The target is dihydroneopterin aldolase from Rubritalea, an enzyme of folate biosynthesis, and the sequence used here may cover just one domain. The site is a largely helical surface with adjoining loops and strands, approached by a 65-residue minibinder. None of these binders has been made or assayed, and all the structures and binding effects are computed.

Target sequence: MNDKILVKRLRVPTYIGVPDEERAEQQELRLSLELTPIQGFEGLDDDIERAVNYYEVAQRVKCVALERPRKLIETLGEEITAMILSEFAVQEVVLEIEKYILPDTDWVGLRMMRKK

Starting binder: SRYLRILEEFENPDLKEMYAVLLMMLQKLERKRASGEELSEQEQRKYESVKRSMDRLEKWQVENQ

In silico complex, binder last:
Amino acid sequence: MNDKILVKRLRVPTYIGVPDEERAEQQELRLSLELTPIQGFEGLDDDIERAVNYYEVAQRVKCVALERPRKLIETLGEEITAMILSEFAVQEVVLEIEKYILPDTDWVGLRMMRKK
Amino acid sequence: SRYLRILEEFENPDLKEMYAVLLMMLQKLERKRASGEELSEQEQRKYESVKRSMDRLEKWQVENQ
């Protein structure tokens, strides 16, 4: 399956970081998603109920990120990818997280892939 | 109803928006169930996860607002 739904650099507020002081202050991460749907785009019949709703995916990502603090972006990534595979008709998700914490680089982060 | 009263009490706009979104998702699934349709396994997982997220946001609001 080569069909992908893309969400590029979604602004995601969250409470994250190993130091307590960092984690107490809200940060804005950027999250990018590549979603491989279980059903390809052919056969959707222009029906939103047949498609993977990327608006709902983006909103659920924000909900997961905001509903509790975390120390590690790896932990956030595991929970977001698991949520997507559990709640949406997606068979593979690629996630990239950008965190803006170090002065000498534009961002640090992760890239991960999970399959059903 | 109870959910609307809770929503009204959020002071943090990001949390308020997320609670409103979760409520809309919950209501969509509840209407499907009320019409006599069964939720798929995926829809049931979404329902439970949405409820859990709403509970977490409610606790956060009580503890931090």

The binder engages mainly through its second and third helices. On helix 2, L15, M18, V21, L22 and M25 lie along the target helix running from E56 to L66. Helix 3 is more polar, with R45, S49, S53 and R56 meeting the target's S86, E87, R60 and E67. This design is the current lead as we begin, and each candidate is built on the lead of the moment.

Computed against the current lead, L22->Y is strongly negative for binding. The leucine on helix 2 rests on the target's C63. Tyrosine keeps that contact, reaches Q59 and R60 and hydrogen bonds to the Q59 backbone, but the binder's D14, L15 and L57 lose their contacts with the target's Q26, L66 and E67. I suspect the larger ring shifts the binder, buying local contacts at the expense of distant ones.

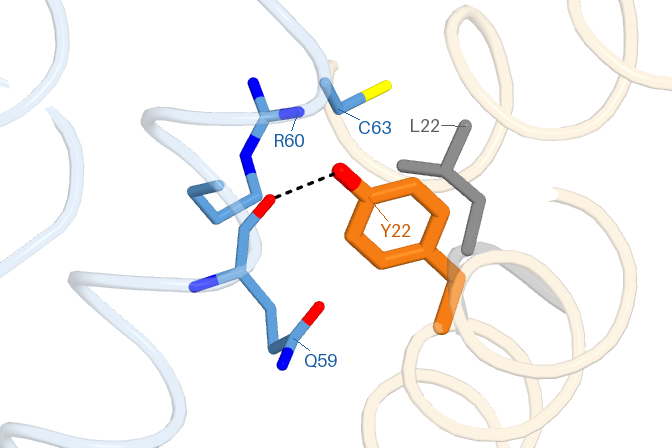
L22->Y beside the target's Q59, R60 and C63, with the old side chain gray, the new one orange and target residues blue. Dashes in these pictures mark polar contacts in a single prediction; the discussion ignores those that don't recur across predictions.

With S53->K, the predicted association deteriorates sharply. The serine on helix 3 hydrogen bonds to both R60 and E67 of the target, and the lysine variant cannot be placed reliably. Lysine might seem a natural partner for E67, but it is much longer and would bring positive charge close to R60, either of which could explain the loss.

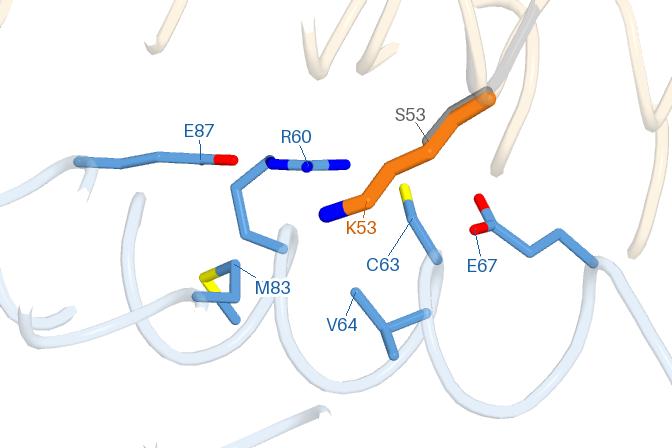
S53->K overlaid on the earlier design's pose, among the target's R60, C63, V64, E67 and E87.

Under the M18->D/M25->A variant, interaction with the target is expected to be heavily disfavoured. Both methionines sit on helix 2, M18 against the target's K62 and C63, and M25 against E56 and R60. No trustworthy binding mode emerges for the variant. Burying a carboxylate could be costly, and so could removing the packing at 25, but we cannot separate the two.

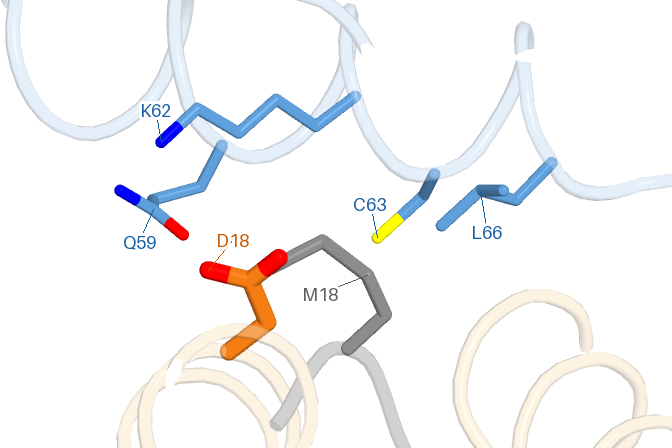
M18->D with the target's Q59, K62, C63 and L66.

Were the binder to take on R45->A/S49->L, the predicted result would be a large loss of binding. On helix 3, R45 hydrogen bonds to the side chain and backbone of the target's S86, while S49 bonds to R60 and E87. Neither new side chain can make those bonds, which plausibly explains why the model finds no convincing way to dock this candidate.

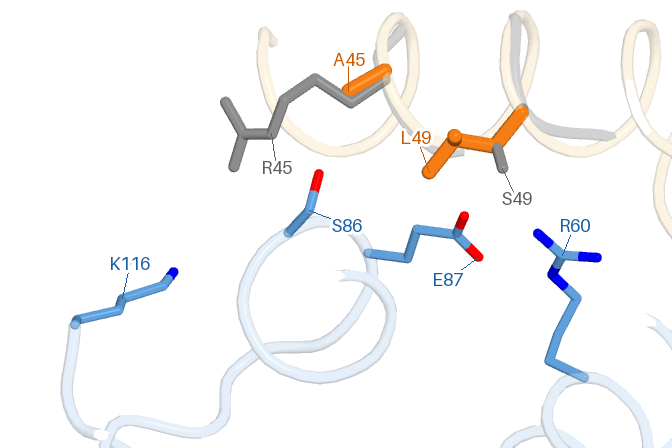
R45->A/S49->L superposed on the earlier pose, with the target's R60, S86, E87 and K116.

The short version for M18->F/R56->F: likely much worse binding. A rigid ring replaces the flexible methionine against the target's K62 and C63, and another replaces the helix 3 arginine that forms a salt bridge with E67. The placement is again too uncertain to read contacts from. Crowding is a reasonable guess, though either ring could be responsible.

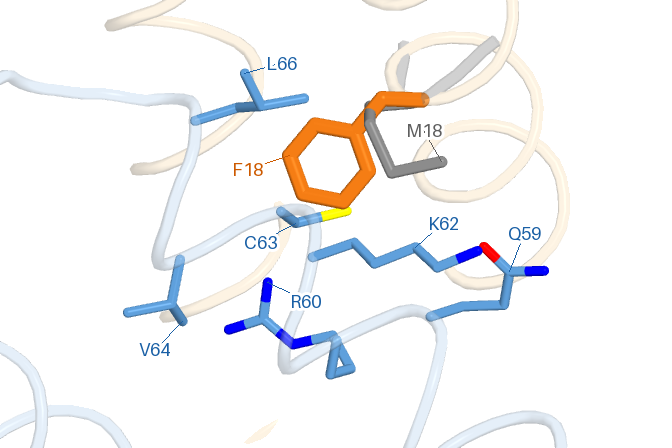
M18->F set into the earlier pose, near the target's Q59, K62, C63 and L66.

M18->A on the target: a large probable improvement. Alanine gives up the contact with the target's K62 and keeps the one with C63. Elsewhere, the binder's W60 now reaches the target's P69, while its K28 loses a salt bridge to E56. My reading is that a small, uncharged side chain lets the helices settle more comfortably, which would also fit the poor showing of the aspartate and phenylalanine candidates. This becomes the current lead.

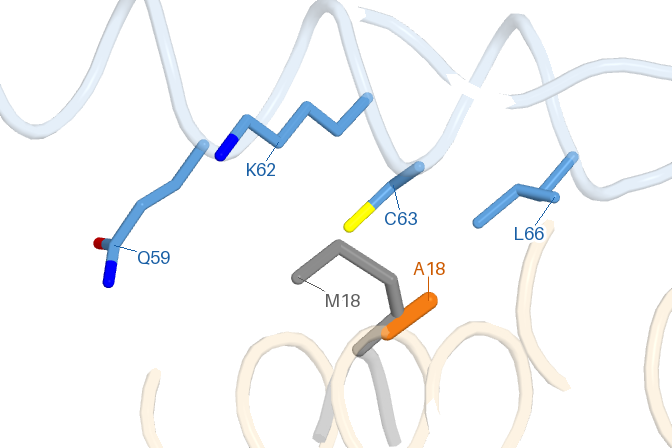
M18->A facing the target's Q59, K62, C63 and L66.

Computed against this new lead, R45->Y/R56->H is markedly negative for binding. Tyrosine lies against the target's S86 and E87 but makes neither of the arginine's hydrogen bonds to S86. Histidine still touches E67, without the salt bridge. Both arginines had been near positive charges on the target, K116 and R68 respectively, but any relief of repulsion appears too small to pay for the lost polar contacts.

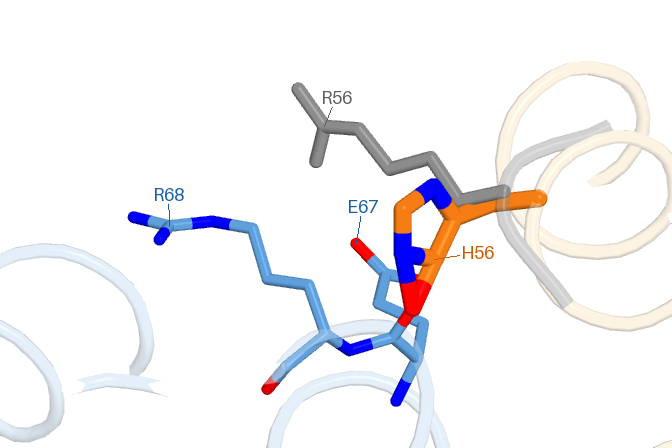
R56->H next to the target's E67 and R68.

With S49->Y, the modelled association weakens greatly. Tyrosine leans on the target's E87 but loses the serine's hydrogen bonds to R60 and E87, and the binder's R45 loses a bond to S86 as well. A salt bridge gained between the binder's K28 and the target's E49 does not compensate. Together with the earlier leucine candidate, this suggests that position 49 needs a small hydrogen-bonding side chain.

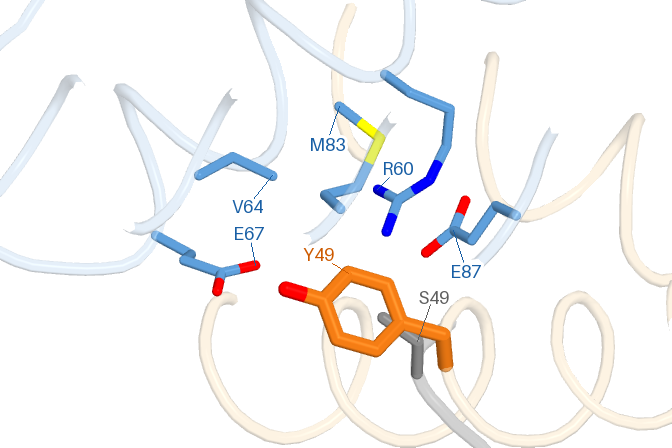
S49->Y among the target's R60, V64, E67, M83 and E87.

Under the R56->I/L57->M variant, interaction with the target is predicted to be essentially unaffected. Isoleucine exchanges the salt bridge for packing against the target's E67 and R68, while methionine, next along helix 3, keeps E67 but loses L66. The binder's W60 gains a contact with R68, and its S53 loses the bond to the target's R60. Gains and losses may cancel, but the salt bridge at 56 looks dispensable. The current lead stays.

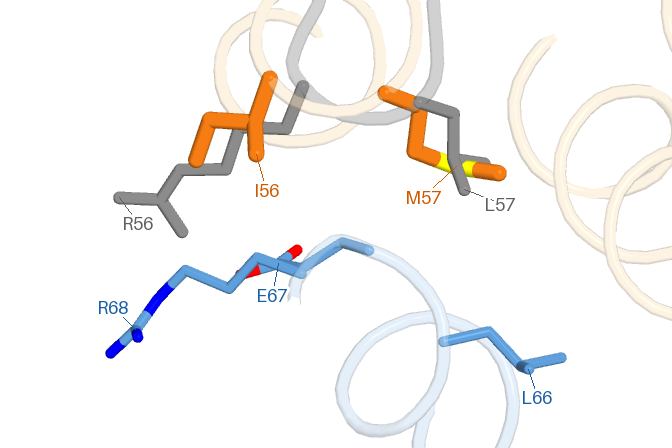
R56->I/L57->M alongside the target's L66, E67 and R68.

Were the binder to take on V21->S/R56->L, the expected result would be an improvement in binding. On helix 2, serine keeps the valine's contact with the target's Q59 and drops the one with C63. Leucine lies against E67 and removes the positive charge near R68. It also suits a helix and can cover the aliphatic part of a glutamate, which may help, although the credit belongs to the pair. Both substitutions join A18 in the current lead.

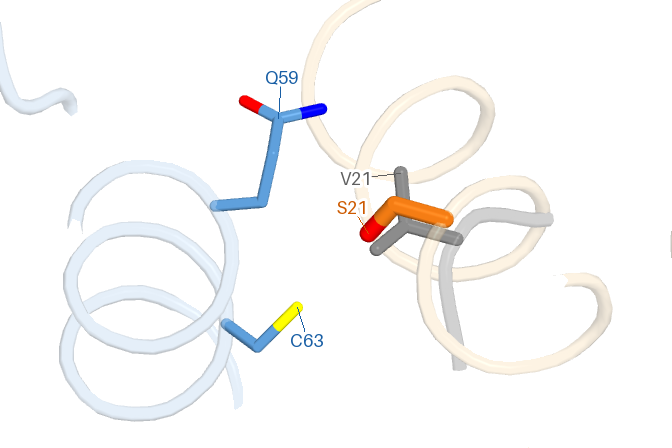
V21->S opposite the target's Q59 and C63.

The short version for S21->A/R45->E: likely worse binding. Alanine contacts the target's Q59 just as serine does. Glutamate might be expected to suit the nearby K116, yet it forms no salt bridge and only grazes S86, where arginine makes two hydrogen bonds. Those missing bonds seem the more probable cause, though the substitutions are not tried separately.

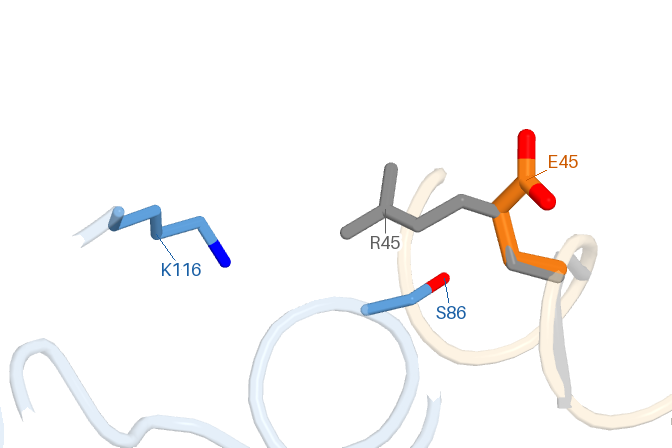
R45->E near the target's S86 and K116.

Q42->M/R45->W on the target: probable impairment. Early in helix 3, methionine preserves the glutamine's packing against the target's E87 and F88 but loses its hydrogen bond to the A89 backbone. Tryptophan rests on S86 without bonding to it. Every candidate that replaces R45 has fared worse, so I infer that its hydrogen bonds matter, with the caveat that each carries a second substitution.

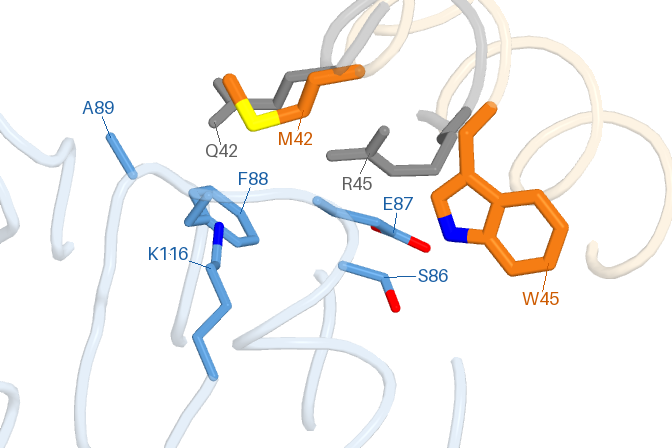
Q42->M/R45->W with the target's S86, E87, F88, A89 and K116.

Computed against the current lead, A18->M/L56->N is negative for binding. The restored methionine reaches the target's K62 again, while asparagine makes only marginal contact with E67. A new hydrogen bond from the binder's S21 to the target's Q59 does not rescue the pair. The result agrees with the earlier preference for alanine at 18, and poorer packing at 56 may add to the cost.

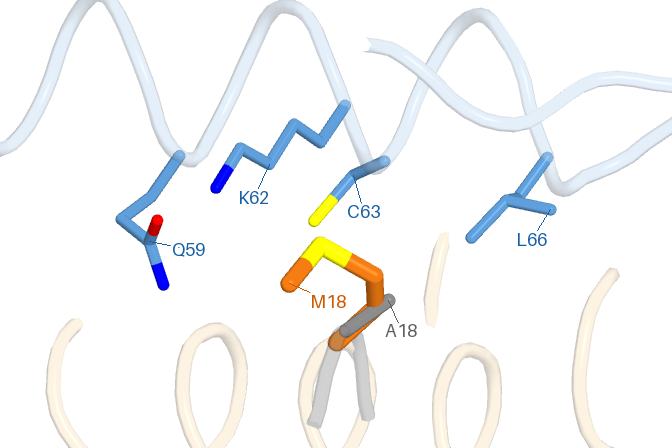
A18->M beside the target's Q59, K62, C63 and L66.

With L15->Q/W60->F, the predicted association improves. Near the start of helix 2, glutamine keeps the leucine's packing against the target's L66 and adds a hydrogen bond to that residue's backbone. The binder's D14 now touches L66 too. Late in helix 3, where tryptophan contacts only the target's Y15 in the current lead, phenylalanine meets Y15, R68 and P69. The smaller ring may nestle better among these loops, but either substitution could supply the gain. Both are carried forward.

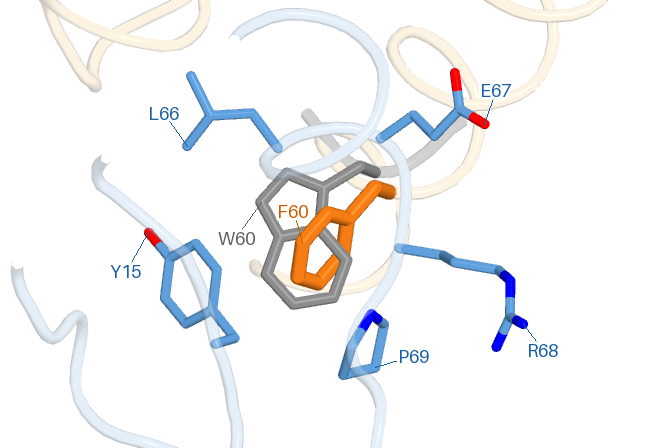
W60->F with the target's Y15, L66, E67, R68 and P69.

Under the S21->V/Q42->I variant, interaction with the target is expected to stay about the same. Serine by now only brushes the target's Q59 and C63, and valine restores proper contact with Q59. Isoleucine sits against E87 and A89, giving up the glutamine's packing on F88 and the hydrogen bond it makes to the F88 backbone in this lead. Either both positions are tolerant or the effects offset, and the current lead is unchanged.

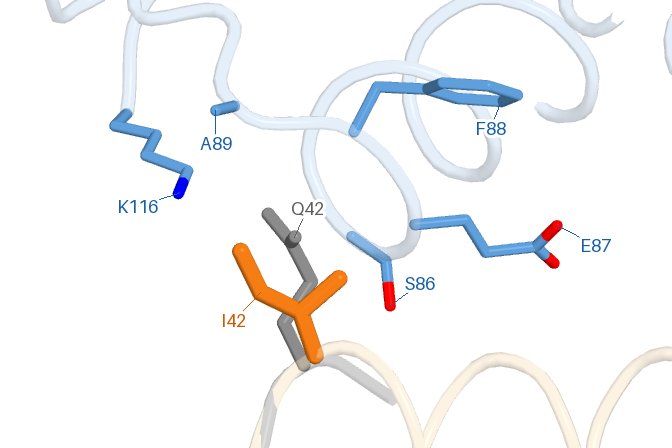
Q42->I near the target's S86, E87, F88 and A89.

Were the binder to take on Q42->I/L57->M, the predicted result would be no appreciable change in binding. Isoleucine now contacts the target's E87, F88 and A89, again without the backbone hydrogen bond. Methionine keeps E67 but loses L66, as does the binder's D14, and the binder's Q15 no longer bonds to the L66 backbone. The contacts do not clearly explain why these losses cost so little. Neither substitution is kept.

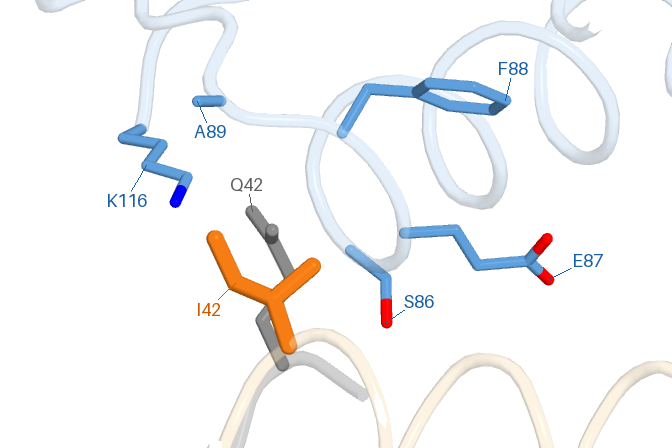
Q42->I facing the target's E87, F88 and A89.

The best design overall therefore carries L15->Q/M18->A/V21->S/R56->L/W60->F. It is predicted to bind far better than the starting design, with a confidently modelled interface.

Final binder: SRYLRILEEFENPDQKEAYASLLMMLQKLERKRASGEELSEQEQRKYESVKRSMDLLEKFQVENQ

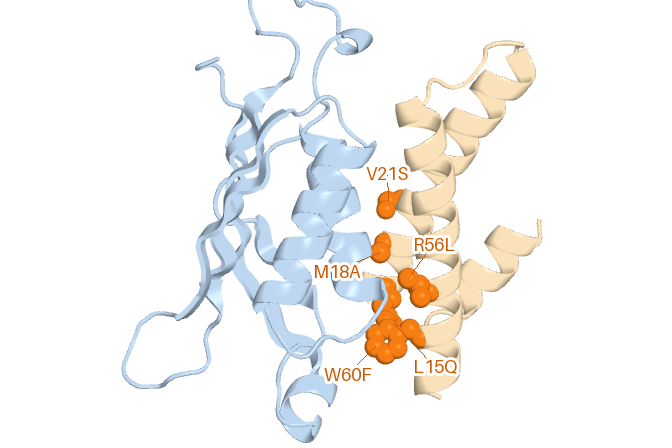
The final complex, with the target pale blue, the binder pale orange and side chains that differ from the start as orange spheres.

For this target, the predictions favor a binder that fits closely around C63. On the binder's helix 2, that means alanine at 18, the clearest single gain, and leucine rather than tyrosine at 22, with M25 retained against the target's E56 and R60. On helix 3 they favor a polar core: R45 bonding to the target's S86, and small serines at 49 and 53 linking the target's R60 to E87 and E67.

Toward the edge, on evidence from paired substitutions, they favor an aliphatic side chain at binder position 56 against the target's E67, glutamine at 15 to reach the L66 backbone, and phenylalanine at 60 against the Y15, R68 and P69 loops. Binder positions 21, 42 and 57 appear more forgiving. The things to avoid are added bulk at 18, 22, 49 or 53, and giving up the hydrogen bonds of R45 for ring packing or an apparently better charge match.